Side-chain swaps in a nanobody against Rpo8

The target is the DNA-directed RNA polymerase subunit Rpo8 from Metallosphaera.

Target sequence: MLSSYSFSEMCKIDSIKKGELRDLLIVAVRCQDTEFNLDMISSLNMFKDGENVNVILSKERPDFTEKDFCAHGYVVTQKKKGDGTFVTIISFFGPLLRISSKDDFLKRAGLNVMDHVYFCVRKSE

Starting nanobody, numbered sequentially along the chain: QLQLVESGGGLVQAGGSMRLSCAASKSIGILEMGWHRQAPGKQRELVAKIIGGETDYADSVKGRFTISRDNTKNTVYLQMNSLKVEDTAVYYCAAAARFLLRTYWGQGTQVTVSS

Computed backbone of the complex, before any changes:
């Protein structure tokens, strides 16, 4: 049975920078029309700048391997900024995922506020 | 990537004490750390876990075992007192977080309790 993902694209690690909190990095991932900014615990990071990755959001728990970073969280909010950009926030019960897009990301992905989701970043093969 | 290495296992008489150590290759301060064990022919079972200052223990070891951590040394300990033959097992260090789908495991250290 084939699973349908809420989001699935080939993307690129745009940057990995220190966050404001100790032990956190911000991993920026650029996709076609979407940018993900992921709070990453530095000791768990397995990615580097320029790396090609698959980014997945799924309502159901996906299969994964040791080559994947996967986390479970929920949609906190989406807000439209003054410049028309949408920012969608997913929480991993502390660490955050910030999704920037020019369109309504929740509508595109078929997600609602308070939905639980699985987020994975997979190394390309 | 995060690696965990256990040490301190070996042979001990029943009633004795032993301290296991788990050295992490990277910072563990915000992770849930734990000890599991697997006796021959048995499934791996949780022994103790610690997240922040909160600890939890399997009923079979309460009052005898103590988990602790030293985040400045990236090390987790399991102090085992009043050891029983039934405590004989391979002991594994584990690192996890509520939001992670993956648990990180060490290679294990053998503890053998002789009567």
């Amino acid at each position: 049975m084939l699973s349908s993902y809420s989001f699935s694209e080939m993307c690129k690690i745009d940057s990995i920078k220190k966050g404001e909190l100790r032990d956190l990095l911000i991993v920026a991932v650029r996709c076609q029309d979407t940018e993900f900014n992921l709070d990453m615990i530095s000791s768990l990071n397995m990615f580097k700048d320029g790396e090609n990755v698959n980014v997945i959001l799924s309502k159901e728990r996906p299969d994964f391997t040791e080559k994947d970073f996967c986390a479970h969280g929920y949609v906190v909010t989406q807000k439209k900024k003054g410049d028309g950009t949408f920012v969608t926030i997913i929480s991993f019960f502390g660490p955050l995922l910030r999704i920037s897009s020019k369109d309504d990301f929740l509508k595109r992905a078929g997600l609602n506020v308070m939905d639980h989701v699985y987020f994975c970043v997979r190394k390309s093969e | 990537q995060l690696q965990l290495v256990e040490s301190g296992g070996g042979l001990v008489q029943a009633g004795g004490s032993m301290r296991l150590s788990c050295a992490a290759s990277k910072s563990i301060g915000i992770l849930e750390m734990g000890w599991h064990r697997q006796a021959p022919g048995k499934q791996r079972e949780l022994v103790a876990k610690i997240i922040g200052g909160e600890t939890d223990y399997a009923d079979s070891v309460k009052g005898r075992f103590t988990i602790s951590r030293d985040n400045t040394k990236n090390t987790v300990y399991l102090q085992m007192n009043s050891l029983k033959v039934e405590d004989t097992a391979v002991y594994y260090c584990a690192a996890a977080a509520r939001f992670l789908l993956r648990t990180y495991w060490g290679q294990g250290t053998q503890v053998t309790v002789s009567s």

All structures and outcomes here are computed predictions, untested at the bench.

The first round puts leucine in place of Ile30, a residue in the nanobody's CDR1 loop that rests against the target's Ile41. Predicted binding is essentially unchanged. Leucine keeps that contact and adds the target's Asp23 and Leu24. Elsewhere, binder Ser27 gains a hydrogen bond to Asp23 and binder Phe99 reaches target Phe69, while binder Leu101 loses target His72. With no net benefit, the starting design remains the parent sequence, the one each new swap is made in and compared with.

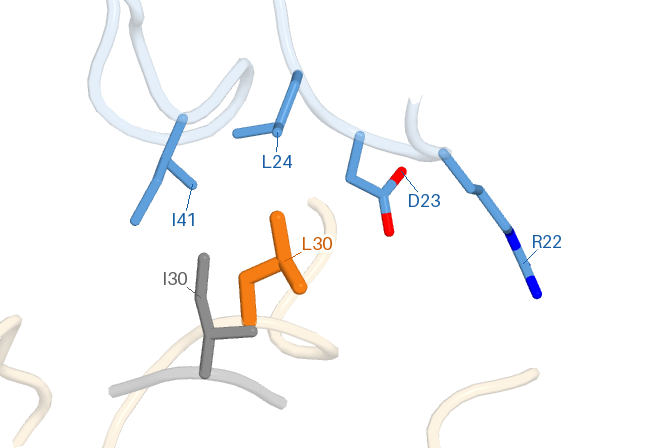
Leucine (new side chain, orange) in place of Ile30 (old side chain, gray), with target Arg22, Asp23, Leu24 and Ile41 in blue. Throughout, dashed lines are the polar contacts of just the one model drawn; a bond that most other predictions lack is treated as absent in the text.

Next comes glutamate in place of Leu101, in CDR3. This leucine lies against the target's strand residues Cys70, Ala71, His72 and Tyr118 and its loop residues Arg61 and Phe64. The swap is predicted to diminish binding. No reliable bound structure emerges, but burying a charge in a largely nonpolar site is a plausible cost.

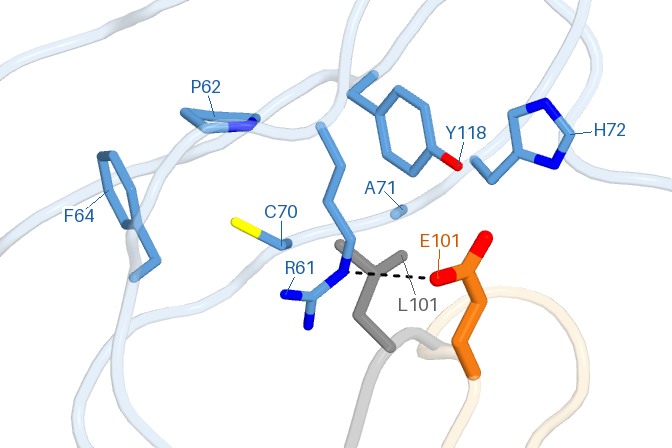
Glutamate in place of Leu101, with target Arg61, Phe64, His72 and Tyr118.

Round three tries phenylalanine in place of Leu31, a CDR1 residue touching Leu44 on a target helix. The variant is inferior by the score. Its placement on the target is uncertain, so crowding by the larger ring is only a guess.

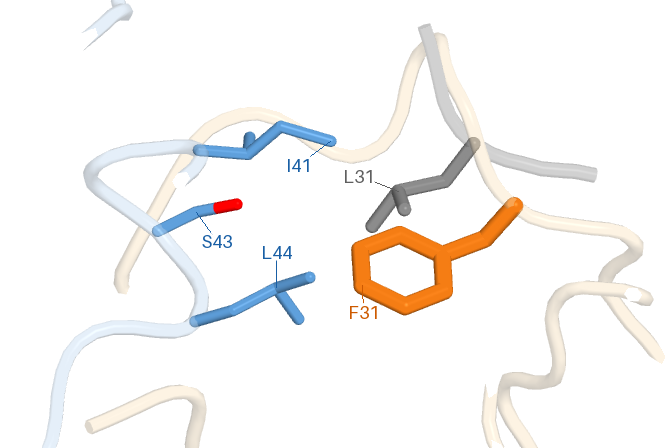
Phenylalanine in place of Leu31, beside target Ile41, Ser43 and Leu44.

Back in CDR3, tyrosine goes in place of Leu101, whose target neighbors include the aromatic Phe64 and Tyr118. By the score, this is inferior to the parent sequence. The complex cannot be modelled with confidence. Aromatic surroundings do not guarantee room for another ring, and tyrosine may be too bulky.

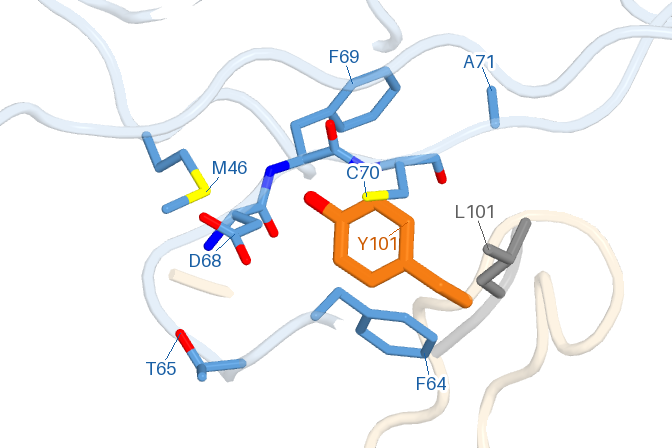
Tyrosine in place of Leu101, laid onto the parent's pose near target Phe64, Phe69, Cys70 and Ala71.

Round five puts arginine in place of Leu101, which also touches the target's Arg61. The prediction is diminished binding, with no dependable picture of the contacts. A long, positively charged side chain probably sits poorly among nonpolar groups and beside another arginine.

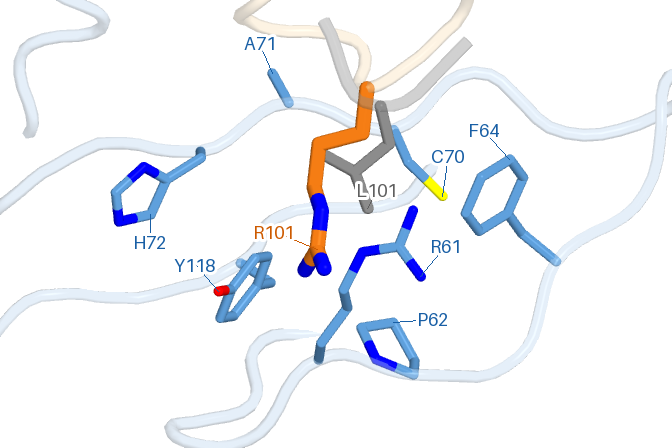
Arginine in place of Leu101, laid onto the parent's pose near target Arg61, Phe64 and Tyr118.

The sixth swap is leucine in place of Phe99. This CDR3 residue nestles against the target's Ile41, Phe92 and Pro95, and its backbone hydrogen-bonds to that of target His72. The result is inferior by the score, and the bound arrangement is unresolved. Leucine is still hydrophobic, which suggests that the ring's size or flat shape matters.

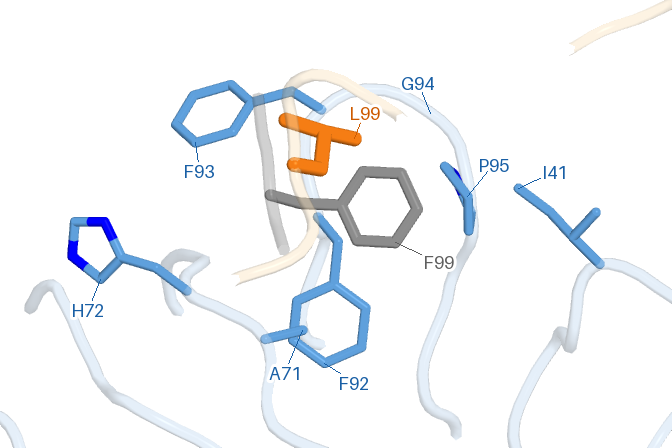
Leucine in place of Phe99, with target Ile41, His72, Phe92 and Pro95.

Round seven has valine in place of Leu101, against the target strand carrying Cys70, Ala71 and His72. This is predicted to diminish binding. There is no trustworthy pose to inspect, though valine, shorter and branched close to the backbone, may fail to fill the space leucine occupies.

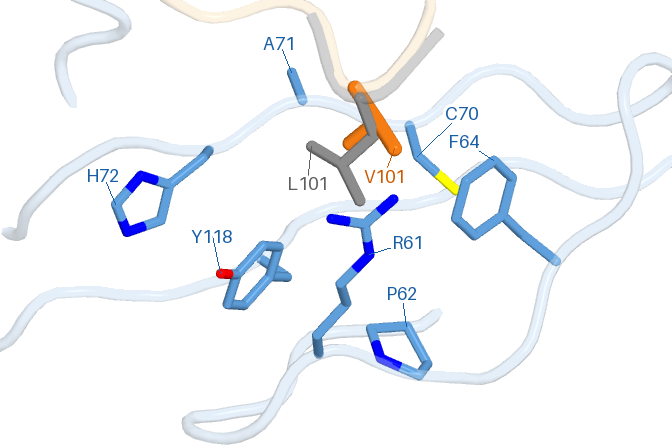
Valine in place of Leu101, with target Phe64, Cys70, Ala71 and His72.

In round eight, alanine goes in place of Gly29, a CDR1 residue with no consistent target contact. The swap is predicted to boost binding. Alanine only grazes the target's Asp23, which hardly explains the gain. It allows fewer backbone conformations than glycine and may steady the loop. The Ala29 variant becomes the parent sequence.

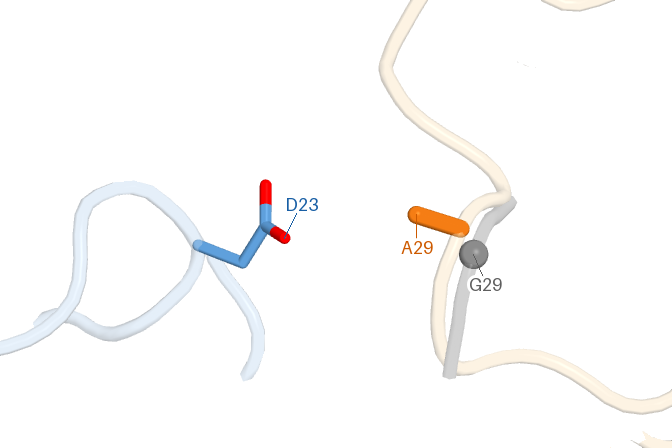
Alanine in place of Gly29, near target Asp23.

Methionine in place of Leu101 follows. In this parent, the leucine has the same target neighbors as before, plus a backbone-to-backbone hydrogen bond with target Cys70. The variant is far inferior by the score and cannot be placed reliably. Since methionine is nonpolar and similar in size, the site seems to favor leucine's particular branched shape.

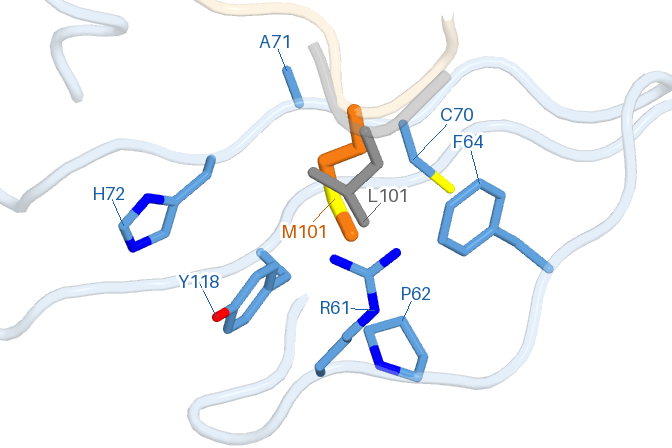
Methionine in place of Leu101, with target Arg61, Phe64, Cys70 and Tyr118.

Round ten puts isoleucine in place of Phe99, whose ring meets the target's Ile41, Phe92 and Pro95. Predicted binding diminishes sharply. The new contacts are uncertain, but as with leucine, a smaller aliphatic side chain appears unable to stand in for the ring.

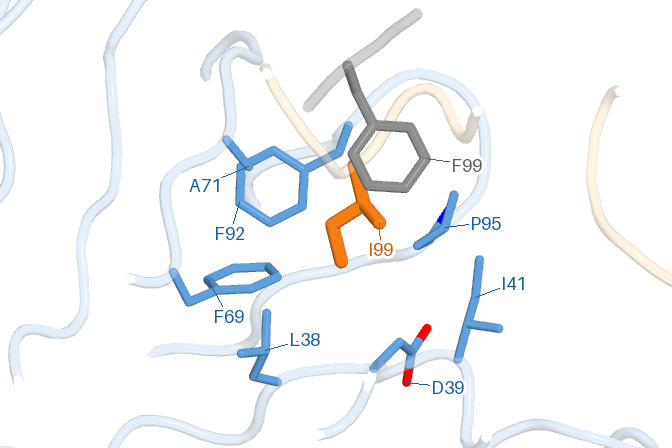
Isoleucine in place of Phe99, with target Ile41, Phe69, Phe92 and Pro95.

The next swap is glycine in place of Ala96, an early CDR3 residue that makes no lasting contact with the target. This design is superior by the score. Glycine makes none either, although binder Gln1 now touches target Met46 and binder Leu100 leaves target Leu44. These shifts do not clearly explain the result; perhaps glycine lets the loop settle with less strain. Gly96 joins Ala29 in the parent sequence.

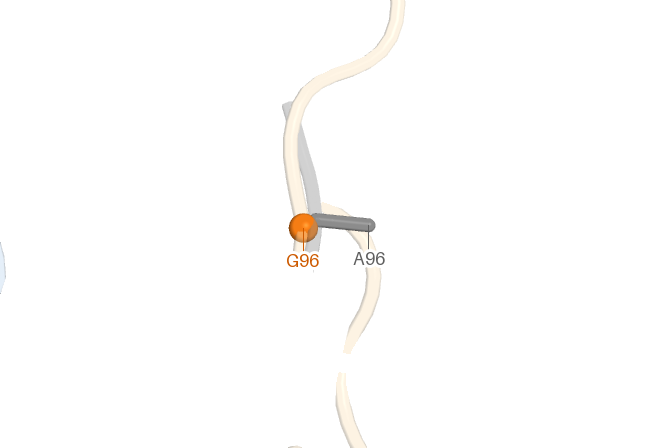
Glycine in place of Ala96, with no target residue close enough to be drawn.

Round twelve puts leucine in place of Ile30, which in the current parent touches the target's Asp23 and Ile41. The swap is predicted to boost binding greatly. Leucine holds both contacts and adds target Leu24. Binder Phe99 gains the target's Leu44 and Phe69, and binder Gln1 hydrogen-bonds to the backbone of target Glu66, while binder Leu2 loses Leu44.

The same swap was neutral in round one, where it also reached Leu24. The parents differ only by Ala29 and Gly96, so one or both may position the loops to profit from leucine's shape. Leu30 is carried forward.

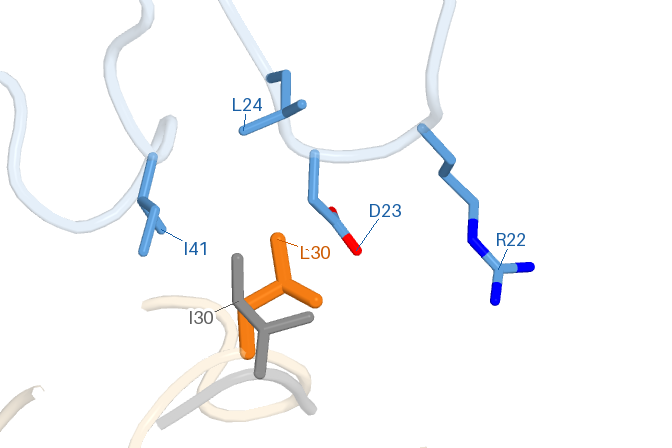
Leucine in place of Ile30, with target Arg22, Asp23, Leu24 and Ile41.

Then comes tyrosine in place of Arg102, a CDR3 residue that lies along the target's Glu66 and hydrogen-bonds to its backbone. The variant is inferior by the score. Tyrosine touches target Phe64, Thr65 and Glu66 and bonds to the backbone of Phe64 instead, while binder Gln1 loses its bond to Glu66. The wider contact apparently does not replace arginine's positive charge and hydrogen bond at this acidic residue.

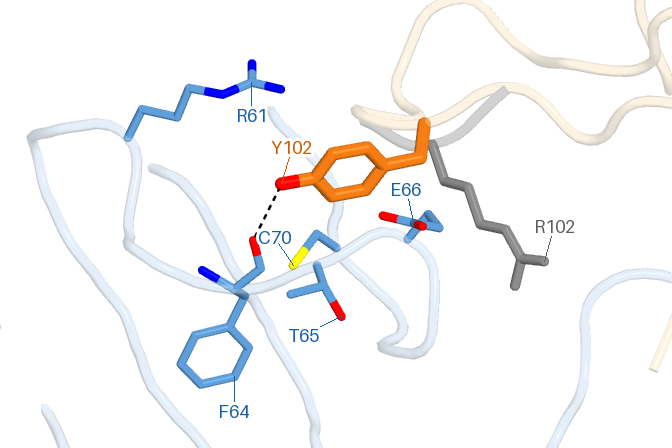
Tyrosine in place of Arg102, with target Phe64, Thr65 and Glu66.

Round fourteen tries valine in place of Phe99, which by now contacts the target's Ile41, Leu44, Phe69, Ala71, Phe92 and Pro95. Binding is predicted to diminish steeply. Valine preserves the backbone bond to target His72 but otherwise meets only Phe92 and Phe93. Nearby, binder Arg98 loses target Phe93 and binder Leu101 loses target Ala71, and the bond from binder Gln1 to target Glu66 disappears too. The ring likely both fills a hydrophobic hollow and helps seat its neighbors.

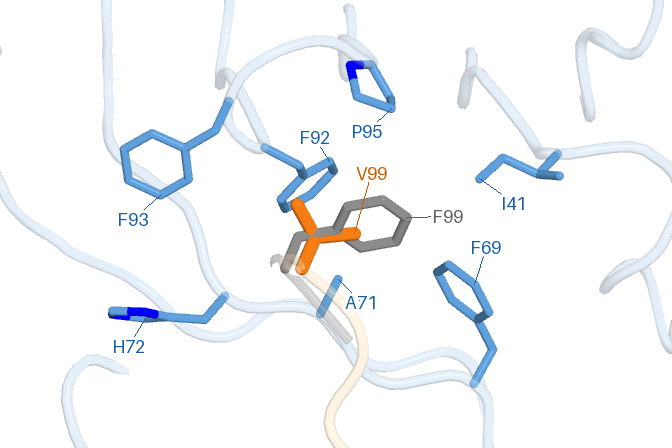
Valine in place of Phe99, with target Ile41, Phe69, His72, Phe92 and Phe93.

In CDR1, threonine goes in place of Leu30, which covers the target's Asp23, Leu24 and Ile41. By the score, the result is far inferior. Threonine merely brushes Asp23 and Ile41 and misses Leu24, and binder Phe99 slips away from target Leu44 and Phe69. It is probably too short and polar for this patch.

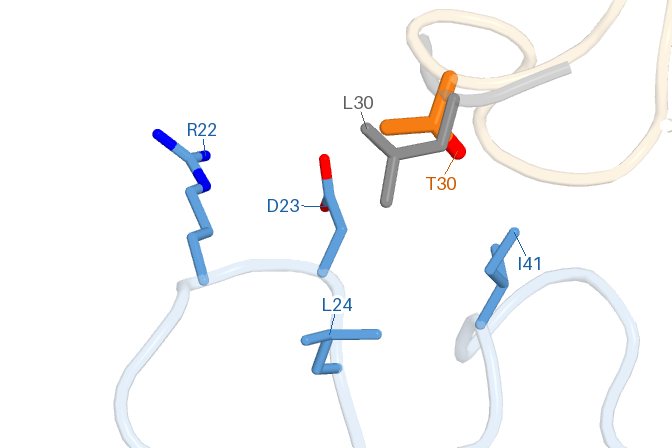
Threonine in place of Leu30, with target Asp23, Leu24 and Ile41.

Round sixteen sets phenylalanine in place of Leu30, against the same target patch. The variant is about level with the parent sequence by the score. The ring retains the contacts with target Asp23, Leu24 and Ile41, suggesting room for a larger hydrophobic group but no reward for it. Leucine stays.

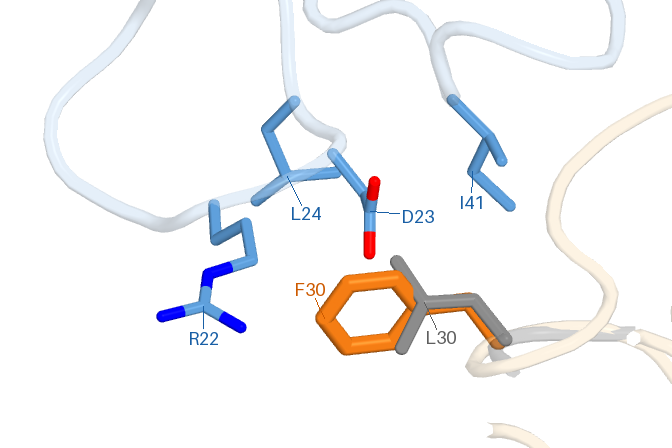
Phenylalanine in place of Leu30, with target Asp23, Leu24 and Ile41.

One position along, phenylalanine goes in place of Leu31, which now touches both Ile41 and Leu44 of the target. This is predicted to diminish binding severely. As in round three, no convincing bound structure results. Space here may be tighter than at position 30.

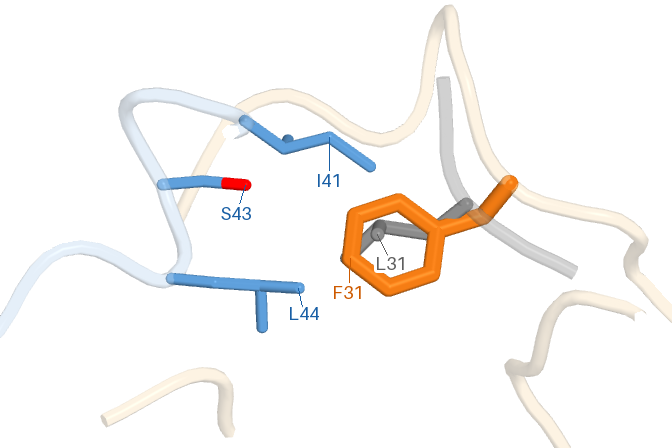
Phenylalanine in place of Leu31, with target Ile41, Ser43 and Leu44.

Round eighteen brings asparagine in place of Lys26, a CDR1 residue leaning on Ser43 in the target helix. The design is inferior by the score. Asparagine still touches Ser43, and binder Leu2 regains target Leu44, but binder Phe99 loses target Leu44 and Phe69. The cost may be indirect, with the shorter, neutral side chain changing how the nanobody sits.

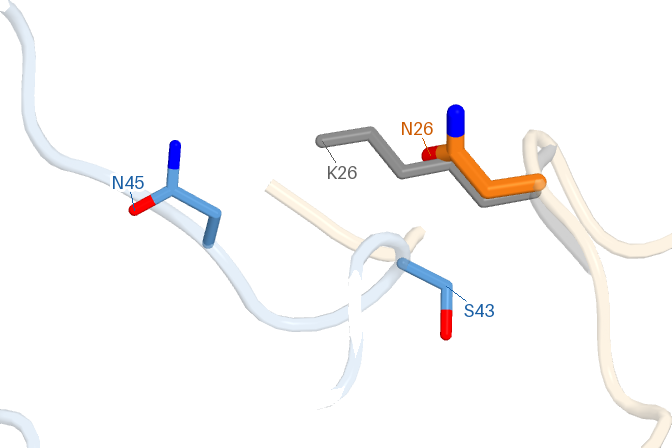
Asparagine in place of Lys26, with target Ser43 and Asn45.

Round nineteen puts arginine in place of Lys26, at that same contact with target Ser43. Predicted binding holds roughly steady. Arginine keeps the contact and adds hydrogen bonds to the backbone of target Ser43 and Asn45, which may do little more than replace bonds to water. A long, positive side chain of either kind seems to serve, and lysine is kept.

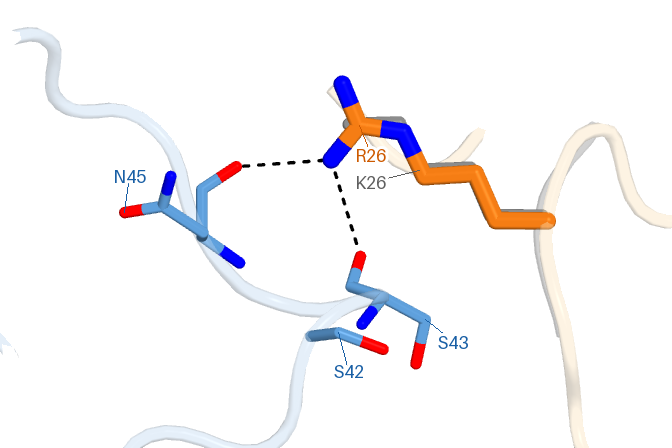
Arginine in place of Lys26, with target Ser42, Ser43 and Asn45.

The best design overall is the one from round twelve, with alanine in place of Gly29, leucine in place of Ile30 and glycine in place of Ala96. It is far superior to the start by the score, and its interface is predicted with confidence.

Final sequence: QLQLVESGGGLVQAGGSMRLSCAASKSIALLEMGWHRQAPGKQRELVAKIIGGETDYADSVKGRFTISRDNTKNTVYLQMNSLKVEDTAVYYCAAGARFLLRTYWGQGTQVTVSS

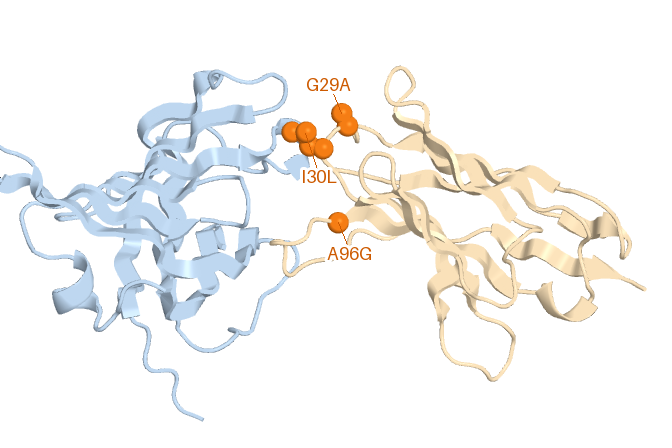
The whole final complex, with the target in pale blue, the nanobody in pale orange and the side chains that differ from the start as orange spheres.

Against Rpo8, the predictions favor a mostly hydrophobic interface with closely matched shapes. In the binder's CDR3, they favor phenylalanine at 99, among the target's Ile41, Leu44, Phe69 and Phe92, and leucine at 101, against the target's Phe64 and Tyr118. Both also make backbone hydrogen bonds to the target strand that runs from Cys70 to His72. In CDR1, they favor leucine or phenylalanine at 30 to reach target Leu24, and leucine at 31 against target Ile41 and Leu44.

Around that core, the preferred binder has lysine or arginine at 26 and arginine at 102. Alanine at 29 and glycine at 96 help with little or no target contact, probably through loop shape, and leucine at 30 shows its advantage only in the parent that carries them. The choices to avoid, as modelled, are smaller aliphatic residues at 99, charged, aromatic or differently shaped nonpolar residues at 101, short polar residues at 26 or 30, phenylalanine at 31 and tyrosine at 102.